Target, a DUF551 domain-containing protein from Megasphaera: MRWVDVRECLPDTADRVLVAMYVRAVKPVIAVGQYHGTYWIVDEYSRPVRLNEVQYWDPIPAIPHERKAEREEKHYD

Starting antibody Fv: VH: QVQLVQSGAEVKKPGASVKVSCKASGYTFTNYDMHWVRQAPGQGLEWIGEFFVGVGFANYNEKFKSKATMTVDTSTNTAYMELSSLRSEDTAVYYCASAKVIRGQDILAYWGQGTLVTVSS VL: DIQMTQSPSSLSASVGDRVTITCSASSSDVDVYWYQQKPGKAPKLLIYDTDKLLSGVPSRFSGSGSGTDYTFTISSLQPEDIATYYCQQDFDLPFTFGQGTKVEIK

Folding the sequences together gives this model.
């Protein structure tokens, strides 16, 4: 897992990603969100989230059972 | 050439309401969020809230949630802030400010000239 | 709410002097913005993200800091720098400003 700094690079607006919010605060938040150009939409938030509230993002990792299923499909040459 | 032009000064009695306008030009109105900030005479700055123009969502400072109502009219590129149940301590200059995005950060780059609202009995 | 405490509340300095204004946050590692406000005018943003100058802002203005302590500096005070200066945090809602520092020429 490699967090991307939003000040360096932003995700595609079509993508849902992990977001790291308030990373310098007492209670940092990791959630699923989507970048919309001038704000973020973040799950469990009933409001738009300001650009400056998100510090990092990362692609959502594959679900472990799906990864096992994908490896099993490639298992046999 | 970005401009925010606010409505003129208002004098109101306690208990009245006032609606301040902020007309935007020189940019695509729906691409930038609009903020409202007030400054009582001789005092510092106080954030009232922000309006996410692209979604039509108002996010208020809790202190002002029962006092202020922010709206926009995208057909005229105009933001509005209505203040209800005015009291003398609401006497202030009210500014609109438009956010700009730089390096993935929201900054208040453009400010209206301010609207003085005076509340006196 | 995050409290932003500016020091000093006012100062008087000569043209050419180095002027330093401090801002202390009640929460650690906020992002700080610095505004200049001249009498009768709207605030003007000079510095964002603690130390980034807006385009067109003279290089005599600078910002620095981390943790709870932030500094705004005018390296050589000019007559046109007479104003009140405000720090602001936007790390957490509501956005809050320092009480301001009035800068005068003596």
């Amino acid at each position: 897992m490699r967090w991307v700094d939003v000040r360096e690079c932003l995700p595609d607006t079509a993508d849902r990603v992990l977001v790291a919010m308030y990373v310098r605060a007492v209670k940092p938040v990791i959630a699923v969100g989507q970048y919309h150009g001038t704000y973020w939409i973040v799950d469990e938030y009933s409001r738009p989230v300001r650009l400056n509230e998100v510090q990092y993002w990362d692609p959502i990792p594959a679900i472990p059972h799906e990864r096992k299923a994908e490896r099993e499909e490639k298992h046999y040459d | 050439q970005v401009q925010l032009v606010q409505s003129g000064a208002e004098v109101k009695k306690p208990g009245a309401s006032v609606k301040v306008s902020c007309k935007a030009s020189g940019y695509t109105f729906t691409n930038y969020d609009m903020h409202w900030v007030r400054q009582a005479p001789g005092q510092g700055l106080e954030w009232i809230g922000e309006f996410f123009v692209g979604v039509g969502f108002a996010n208020y400072n809790e202190k002002f949630k029962s006092k202020a109502t922010m709206t926009v009219d995208t057909s005229t590129n105009t933001a509005y802030m209505e203040l209800s149940s005015l009291r003398s301590e609401d006497t202030a200059v009210y500014y609109c400010a438009s956010a700009k995005v730089i390096r993935g950060q929201d900054i208040l780059a453009y400010w209206g000239q301010g609207t003085l609202v005076t509340v006196s009995s | 709410d995050i409290q932003m405490t500016q020091s000093p509340s006012s100062l008087s300095a000569s043209v050419g002097d180095r002027v330093t204004i401090t801002c202390s946050a009640s929460s650690s590692d906020v992002d700080v913005y610095w505004y200049q406000q001249k009498p009768g005018k709207a605030p003007k943003l000079l510095i964002y993200d603690t130390d980034k100058l807006l385009s067109g802002v003279p290089s005599r203005f600078s910002g620095s800091g981390s943790g709870t302590d932030y500094t705004f500096t005018i390296s050589s005070l000019q007559p046109e720098d007479i104003a009140t200066y405000y720090c602001q945090q936007d790390f957490d809602l509501p956005f809050t400003f320092g009480q301001g520092t009035k800068v005068e020429i003596k």

The site spans the target's loop residues V6 to E8, R24, H36 to Y39, R47, P48 and R50, with Y35 in a strand and L51 and N52 in a helix. Antibody residues are marked heavy or light and numbered sequentially along each chain. All structures and outcomes here are computed, and none has been checked by experiment.

Each variant is compared with the template, the best design so far. The first template is the starting Fv, which has no reliable pose on the target.

## Variant 1

Problem: How does heavy E50W + V101W, putting tryptophans in CDR-H2 and CDR-H3, fare?

Solution: It scores below the template. Neither design docks convincingly, so contacts cannot explain the difference.

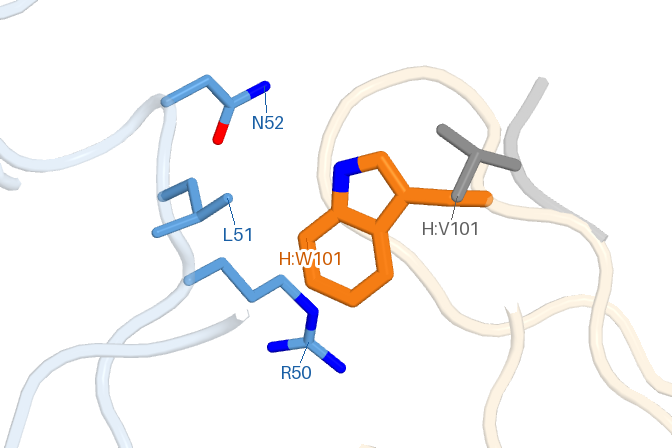
Heavy V101W near target R50, L51 and N52, with the old binder laid onto the new pose (old side chain gray, new orange, target blue). Throughout, dashed lines are the polar contacts of just the one model drawn; some don't hold up in repeat predictions, and the text doesn't count them.

## Variant 2

Problem: What follows from heavy E50R + F52L + V55A in CDR-H2 with light F95M in CDR-L3?

Solution: Computed binding goes down. The pose stays uncertain, and no single mutation can be blamed.

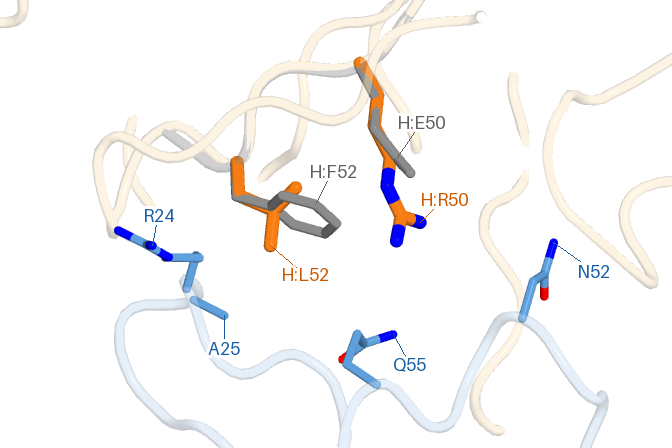
Heavy F52L + E50R near target R24, A25, N52 and Q55, with the old binder laid onto the new pose.

## Variant 3

Problem: Where does heavy F57D in CDR-H2 with light L93Y in CDR-L3 rank?

Solution: It ranks lower. Trading a ring for an acid and a leucine for a ring yields no dependable pose, and the starting Fv remains the template.

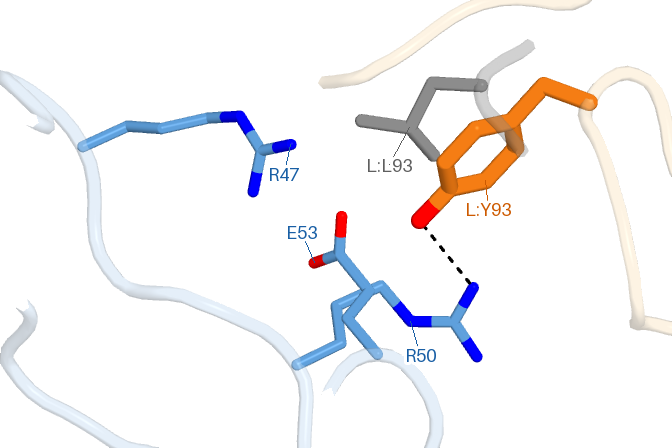
Light L93Y near target R47, R50 and E53.

## Variant 4

Problem: What does heavy G56S + D106E, in CDR-H2 and CDR-H3, do?

Solution: Computed binding goes up, and both mutations are kept. A pose emerges in which heavy E106 rests against target L51, while heavy S56 makes no lasting contact. Glutamate's extra reach may help, though serine could also be stiffening its loop.

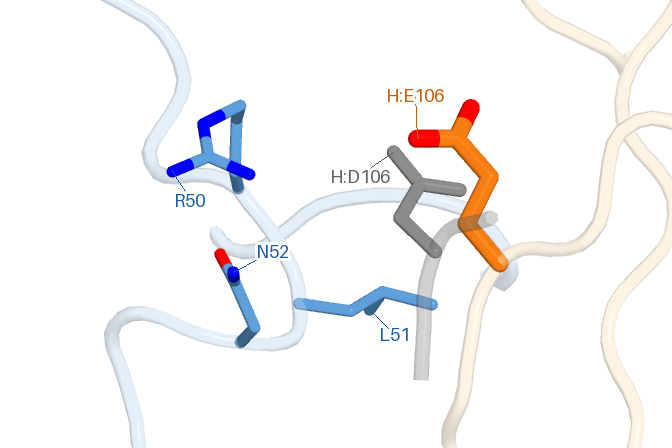
Heavy D106E near target R50, L51 and N52.

## Variant 5

Problem: How does heavy N31L + F52S, in CDR-H1 and CDR-H2, compare?

Solution: It scores far below the template, and the pose is lost. Heavy N31 only grazes target T38, but heavy F52 lies against target Y39, P48 and R50. Removing that nonpolar ring is the likelier cause.

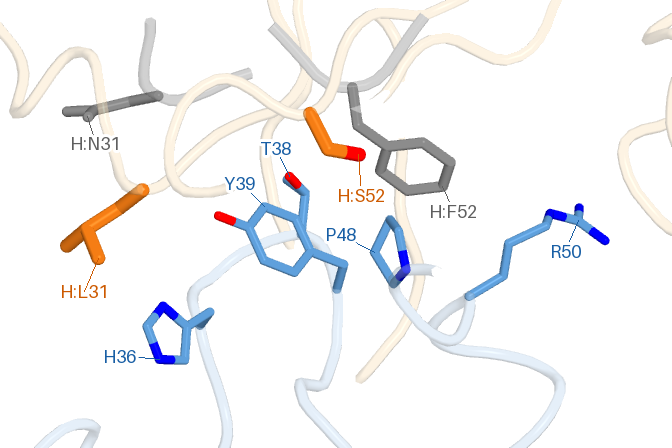
Heavy F52S + N31L near target H36, T38, Y39, P48 and R50.

## Variant 6

Problem: What happens with heavy F57Y in CDR-H2 and light V32L in CDR-L1?

Solution: The variant ranks higher and becomes the template. Heavy Y57 keeps the ring against target R47 and P48, light 32 has no consistent contact either way, and light F91 leaves target Y22. These contacts do not explain the gain.

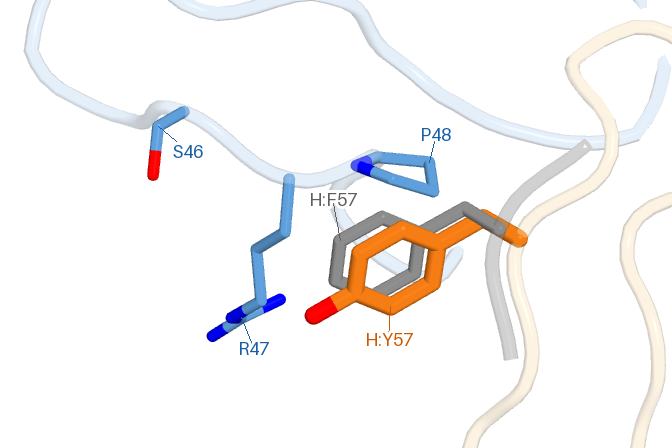
Heavy F57Y near target S46, R47 and P48.

## Variant 7

Problem: What is the effect of heavy G104E in CDR-H3 with light D31G + F91W in CDR-L1 and CDR-L3?

Solution: Computed binding goes down sharply, leaving no reliable pose. In the template, light D31 forms a salt bridge with target R7, and light F91 a backbone hydrogen bond with target R24. Heavy G104 skims target V6, L10 and L51, a nonpolar patch that may suit glutamate poorly.

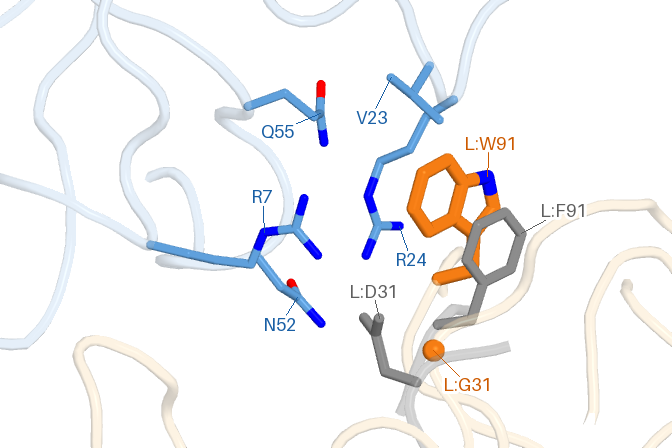
Light F91W + D31G near target R7, V23, R24, N52 and Q55.

## Variant 8

Problem: How does heavy Y32R + F52Y, in CDR-H1 and CDR-H2, score?

Solution: It scores above the template and replaces it. Heavy 52 still covers target Y39 and P48, while heavy 32 loosens its contact with target T38. Light F91 gains a backbone hydrogen bond to target R50, and light D92 meets target R24, so the benefit may be indirect.

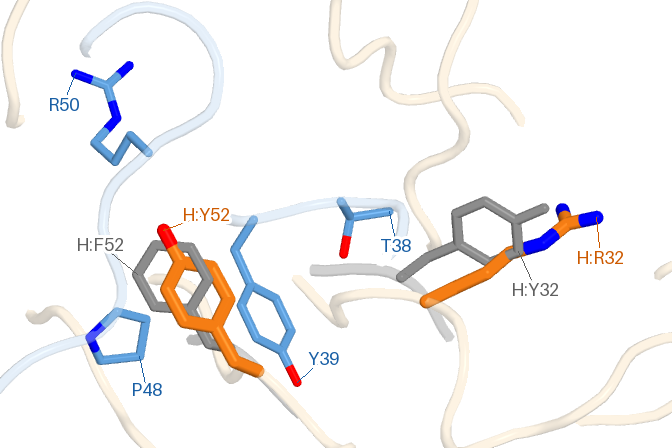
Heavy F52Y + Y32R near target T38, Y39, P48 and R50.

## Variant 9

Problem: Where does heavy V55A + G104R, in CDR-H2 and CDR-H3, land?

Solution: It ranks much lower, despite new contacts. Heavy A55 stays on target Y39 and adds a backbone hydrogen bond. Heavy R104 lies along target R7, E8 and L10, bonding to the R7 backbone. Light D31 gains a hydrogen bond to target N52, but light D49 loses its salt bridge to target R7. The bulky arginine may disturb the fit around that loop.

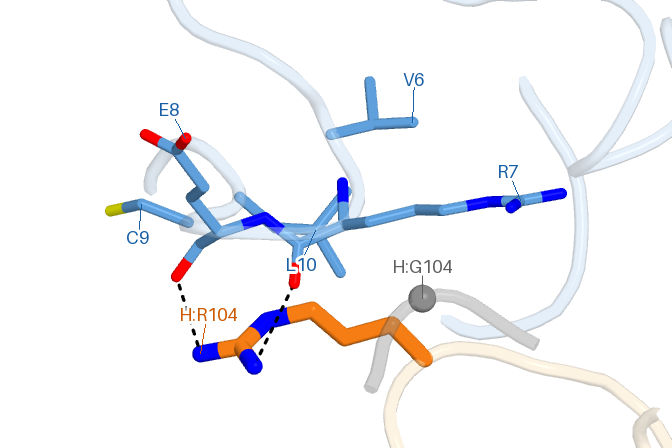
Heavy G104R near target V6, R7, E8, C9 and L10.

## Variant 10

Problem: What comes of heavy Y52L + Q105L in CDR-H2 and CDR-H3 with light D92E in CDR-L3?

Solution: Computed binding is about level, and the template stays. The leucines preserve the old packing, heavy 52 on target Y39 and P48 and heavy 105 on target R7. Light 92 gives up its salt bridge with target R24 and just brushes target R50. Heavy 52 apparently need not be aromatic.

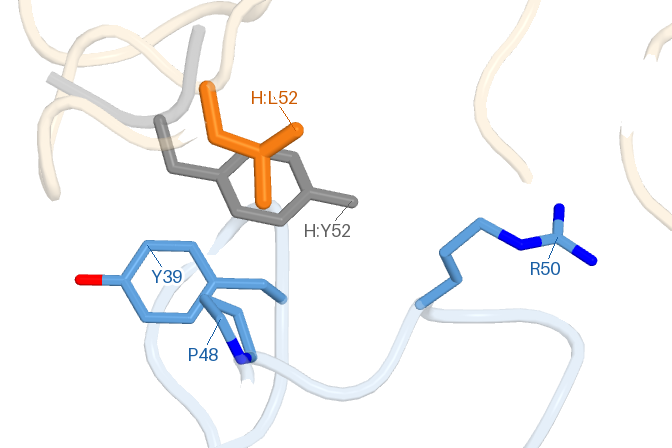
Heavy Y52L near target Y39, P48 and R50.

## Variant 11

Problem: How does heavy Y52R in CDR-H2 with light L93D + F95L in CDR-L3 perform?

Solution: It scores well below the template and no longer docks reliably. Charges replace two packing side chains, heavy Y52 on target Y39 and P48 and light L93 on target R50, which light F95 only grazes. Both packing sites may need nonpolar bulk, though neither change is tested alone.

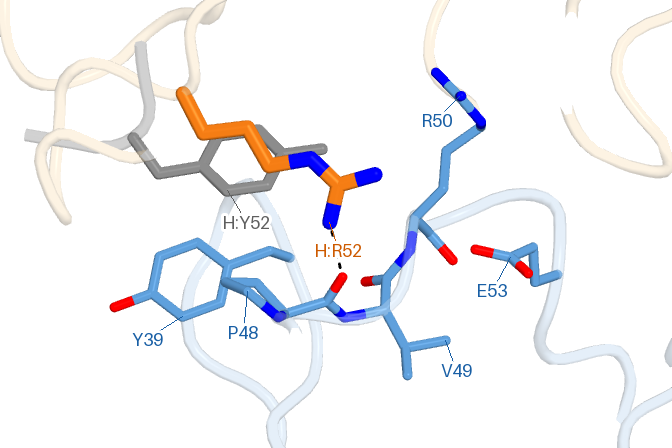
Heavy Y52R near target Y39, P48, V49, R50 and E53.

## Variant 12

Problem: What results from heavy Y52L + G104A in CDR-H2 and CDR-H3 with light T50A in CDR-L2?

Solution: Computed binding goes up, and all three carry forward. Heavy L52 holds target Y39 and P48, light 50 has no stable contact before or after, and light D92 stops packing against target R24. Heavy A104 settles onto target V6 and L10, which glycine only skims. That added methyl group plausibly supplies the gain.

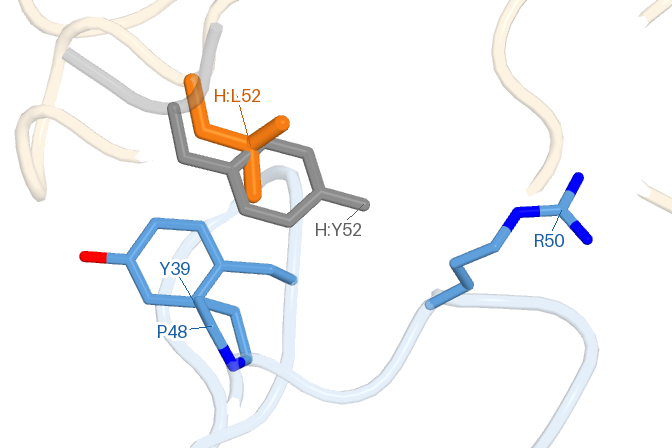
Heavy Y52L near target Y39, P48 and R50.

## Variant 13

Problem: How does heavy G54K in CDR-H2 with light D31P + F91L + D92E in CDR-L1 and CDR-L3 rank?

Solution: It ranks higher and is the new template. Heavy K54 brushes target H36 and Y39, and light E92 brushes target R50 and N52. Light L91 keeps a backbone hydrogen bond to target N52, although light 90 and 91 lose theirs to target R50.

Target R7 loses its salt bridges to light 31 and light D49, and sits near the like-charged heavy R103. Target R50, however, gains salt bridges to heavy E50 and light D90, which may outweigh those costs.

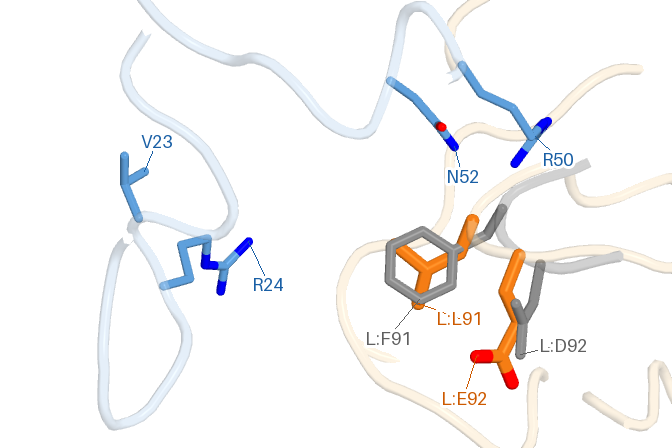
Light F91L + D92E near target V23, R24, R50 and N52.

## Variant 14

Problem: What does heavy D33A + K54R, in CDR-H1 and CDR-H2, change?

Solution: Computed binding goes down steeply. Alanine cannot make the hydrogen bond that heavy D33 forms with target T38, and it hardly reaches that residue. The heavy E50 salt bridge to target R50 also disappears. Heavy 54 is peripheral either way, so losing the aspartate probably matters more.

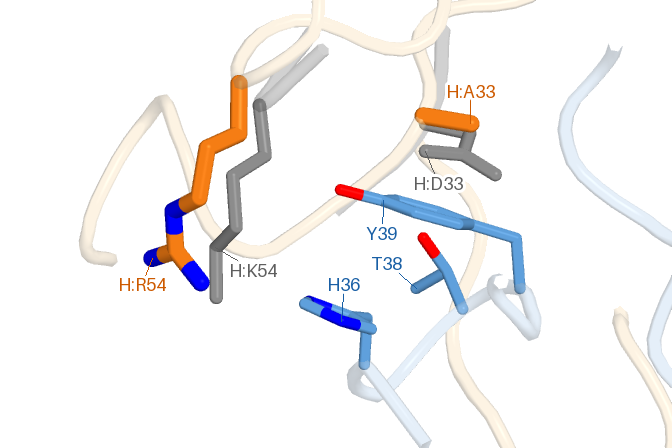
Heavy D33A + K54R near target H36, T38 and Y39.

## Variant 15

Problem: How does heavy R103E + A104V + Q105Y + E106S, all in CDR-H3, fare?

Solution: It ranks far lower. Reversing the charge at heavy 103 removes the repulsion with target R7, but also the packing there and a salt bridge to target E8. Heavy V104 spreads onto target V6, R7 and L10, heavy Y105 grazes target R7, and heavy S106 loses touch. Heavy D33 packing on target T38 and the heavy E50 bridge to target R50 go too, suggesting a wider shift.

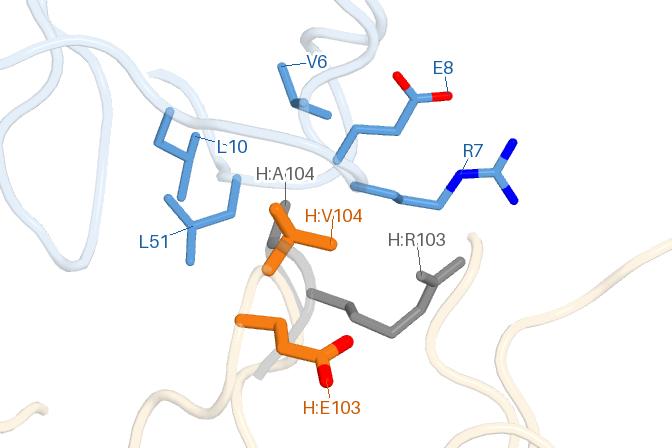
Heavy A104V + R103E near target V6, R7, E8, L10 and L51.

## What the target wants

The best design is variant 13: VH: QVQLVQSGAEVKKPGASVKVSCKASGYTFTNRDMHWVRQAPGQGLEWIGEFLVKVSYANYNEKFKSKATMTVDTSTNTAYMELSSLRSEDTAVYYCASAKVIRAQEILAYWGQGTLVTVSS VL: DIQMTQSPSSLSASVGDRVTITCSASSSDVPLYWYQQKPGKAPKLLIYDADKLLSGVPSRFSGSGSGTDYTFTISSLQPEDIATYYCQQDLELPFTFGQGTKVEIK

It carries heavy Y32R + F52L + G54K + G56S + F57Y + G104A + D106E and light D31P + V32L + T50A + F91L + D92E. It scores far above the start, with a confidently predicted interface.

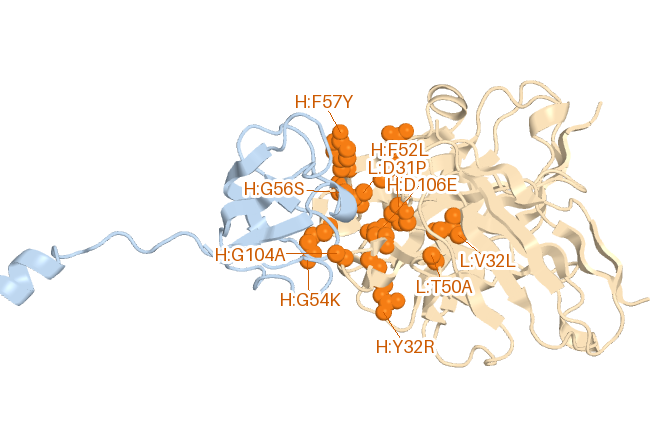
The whole final complex, with the target pale blue, the binder pale orange and side chains that differ from the start as orange spheres.

The predictions favor acids at heavy 50 and light 90 around target R50, with light L93 packed against it. Heavy D33 hydrogen-bonds to target T38, light D29 pairs with target R24, and heavy R103 pairs with target E8. The backbone at light 90 and 91 bonds to target N52.

They also favor nonpolar packing: leucine or an aromatic ring at heavy 52 on target Y39 and P48, valine at heavy 55 on target Y39, a ring at heavy 57 on target R47 and P48, and valine at heavy 101 on target T38 and L51. Beside target V6, heavy 104 appears to suit a small alanine.

Changes to avoid, each seen only alongside other mutations, are serine or arginine at heavy 52, anything larger than alanine at heavy 104, charge at light 93, and removal of heavy D33 or R103.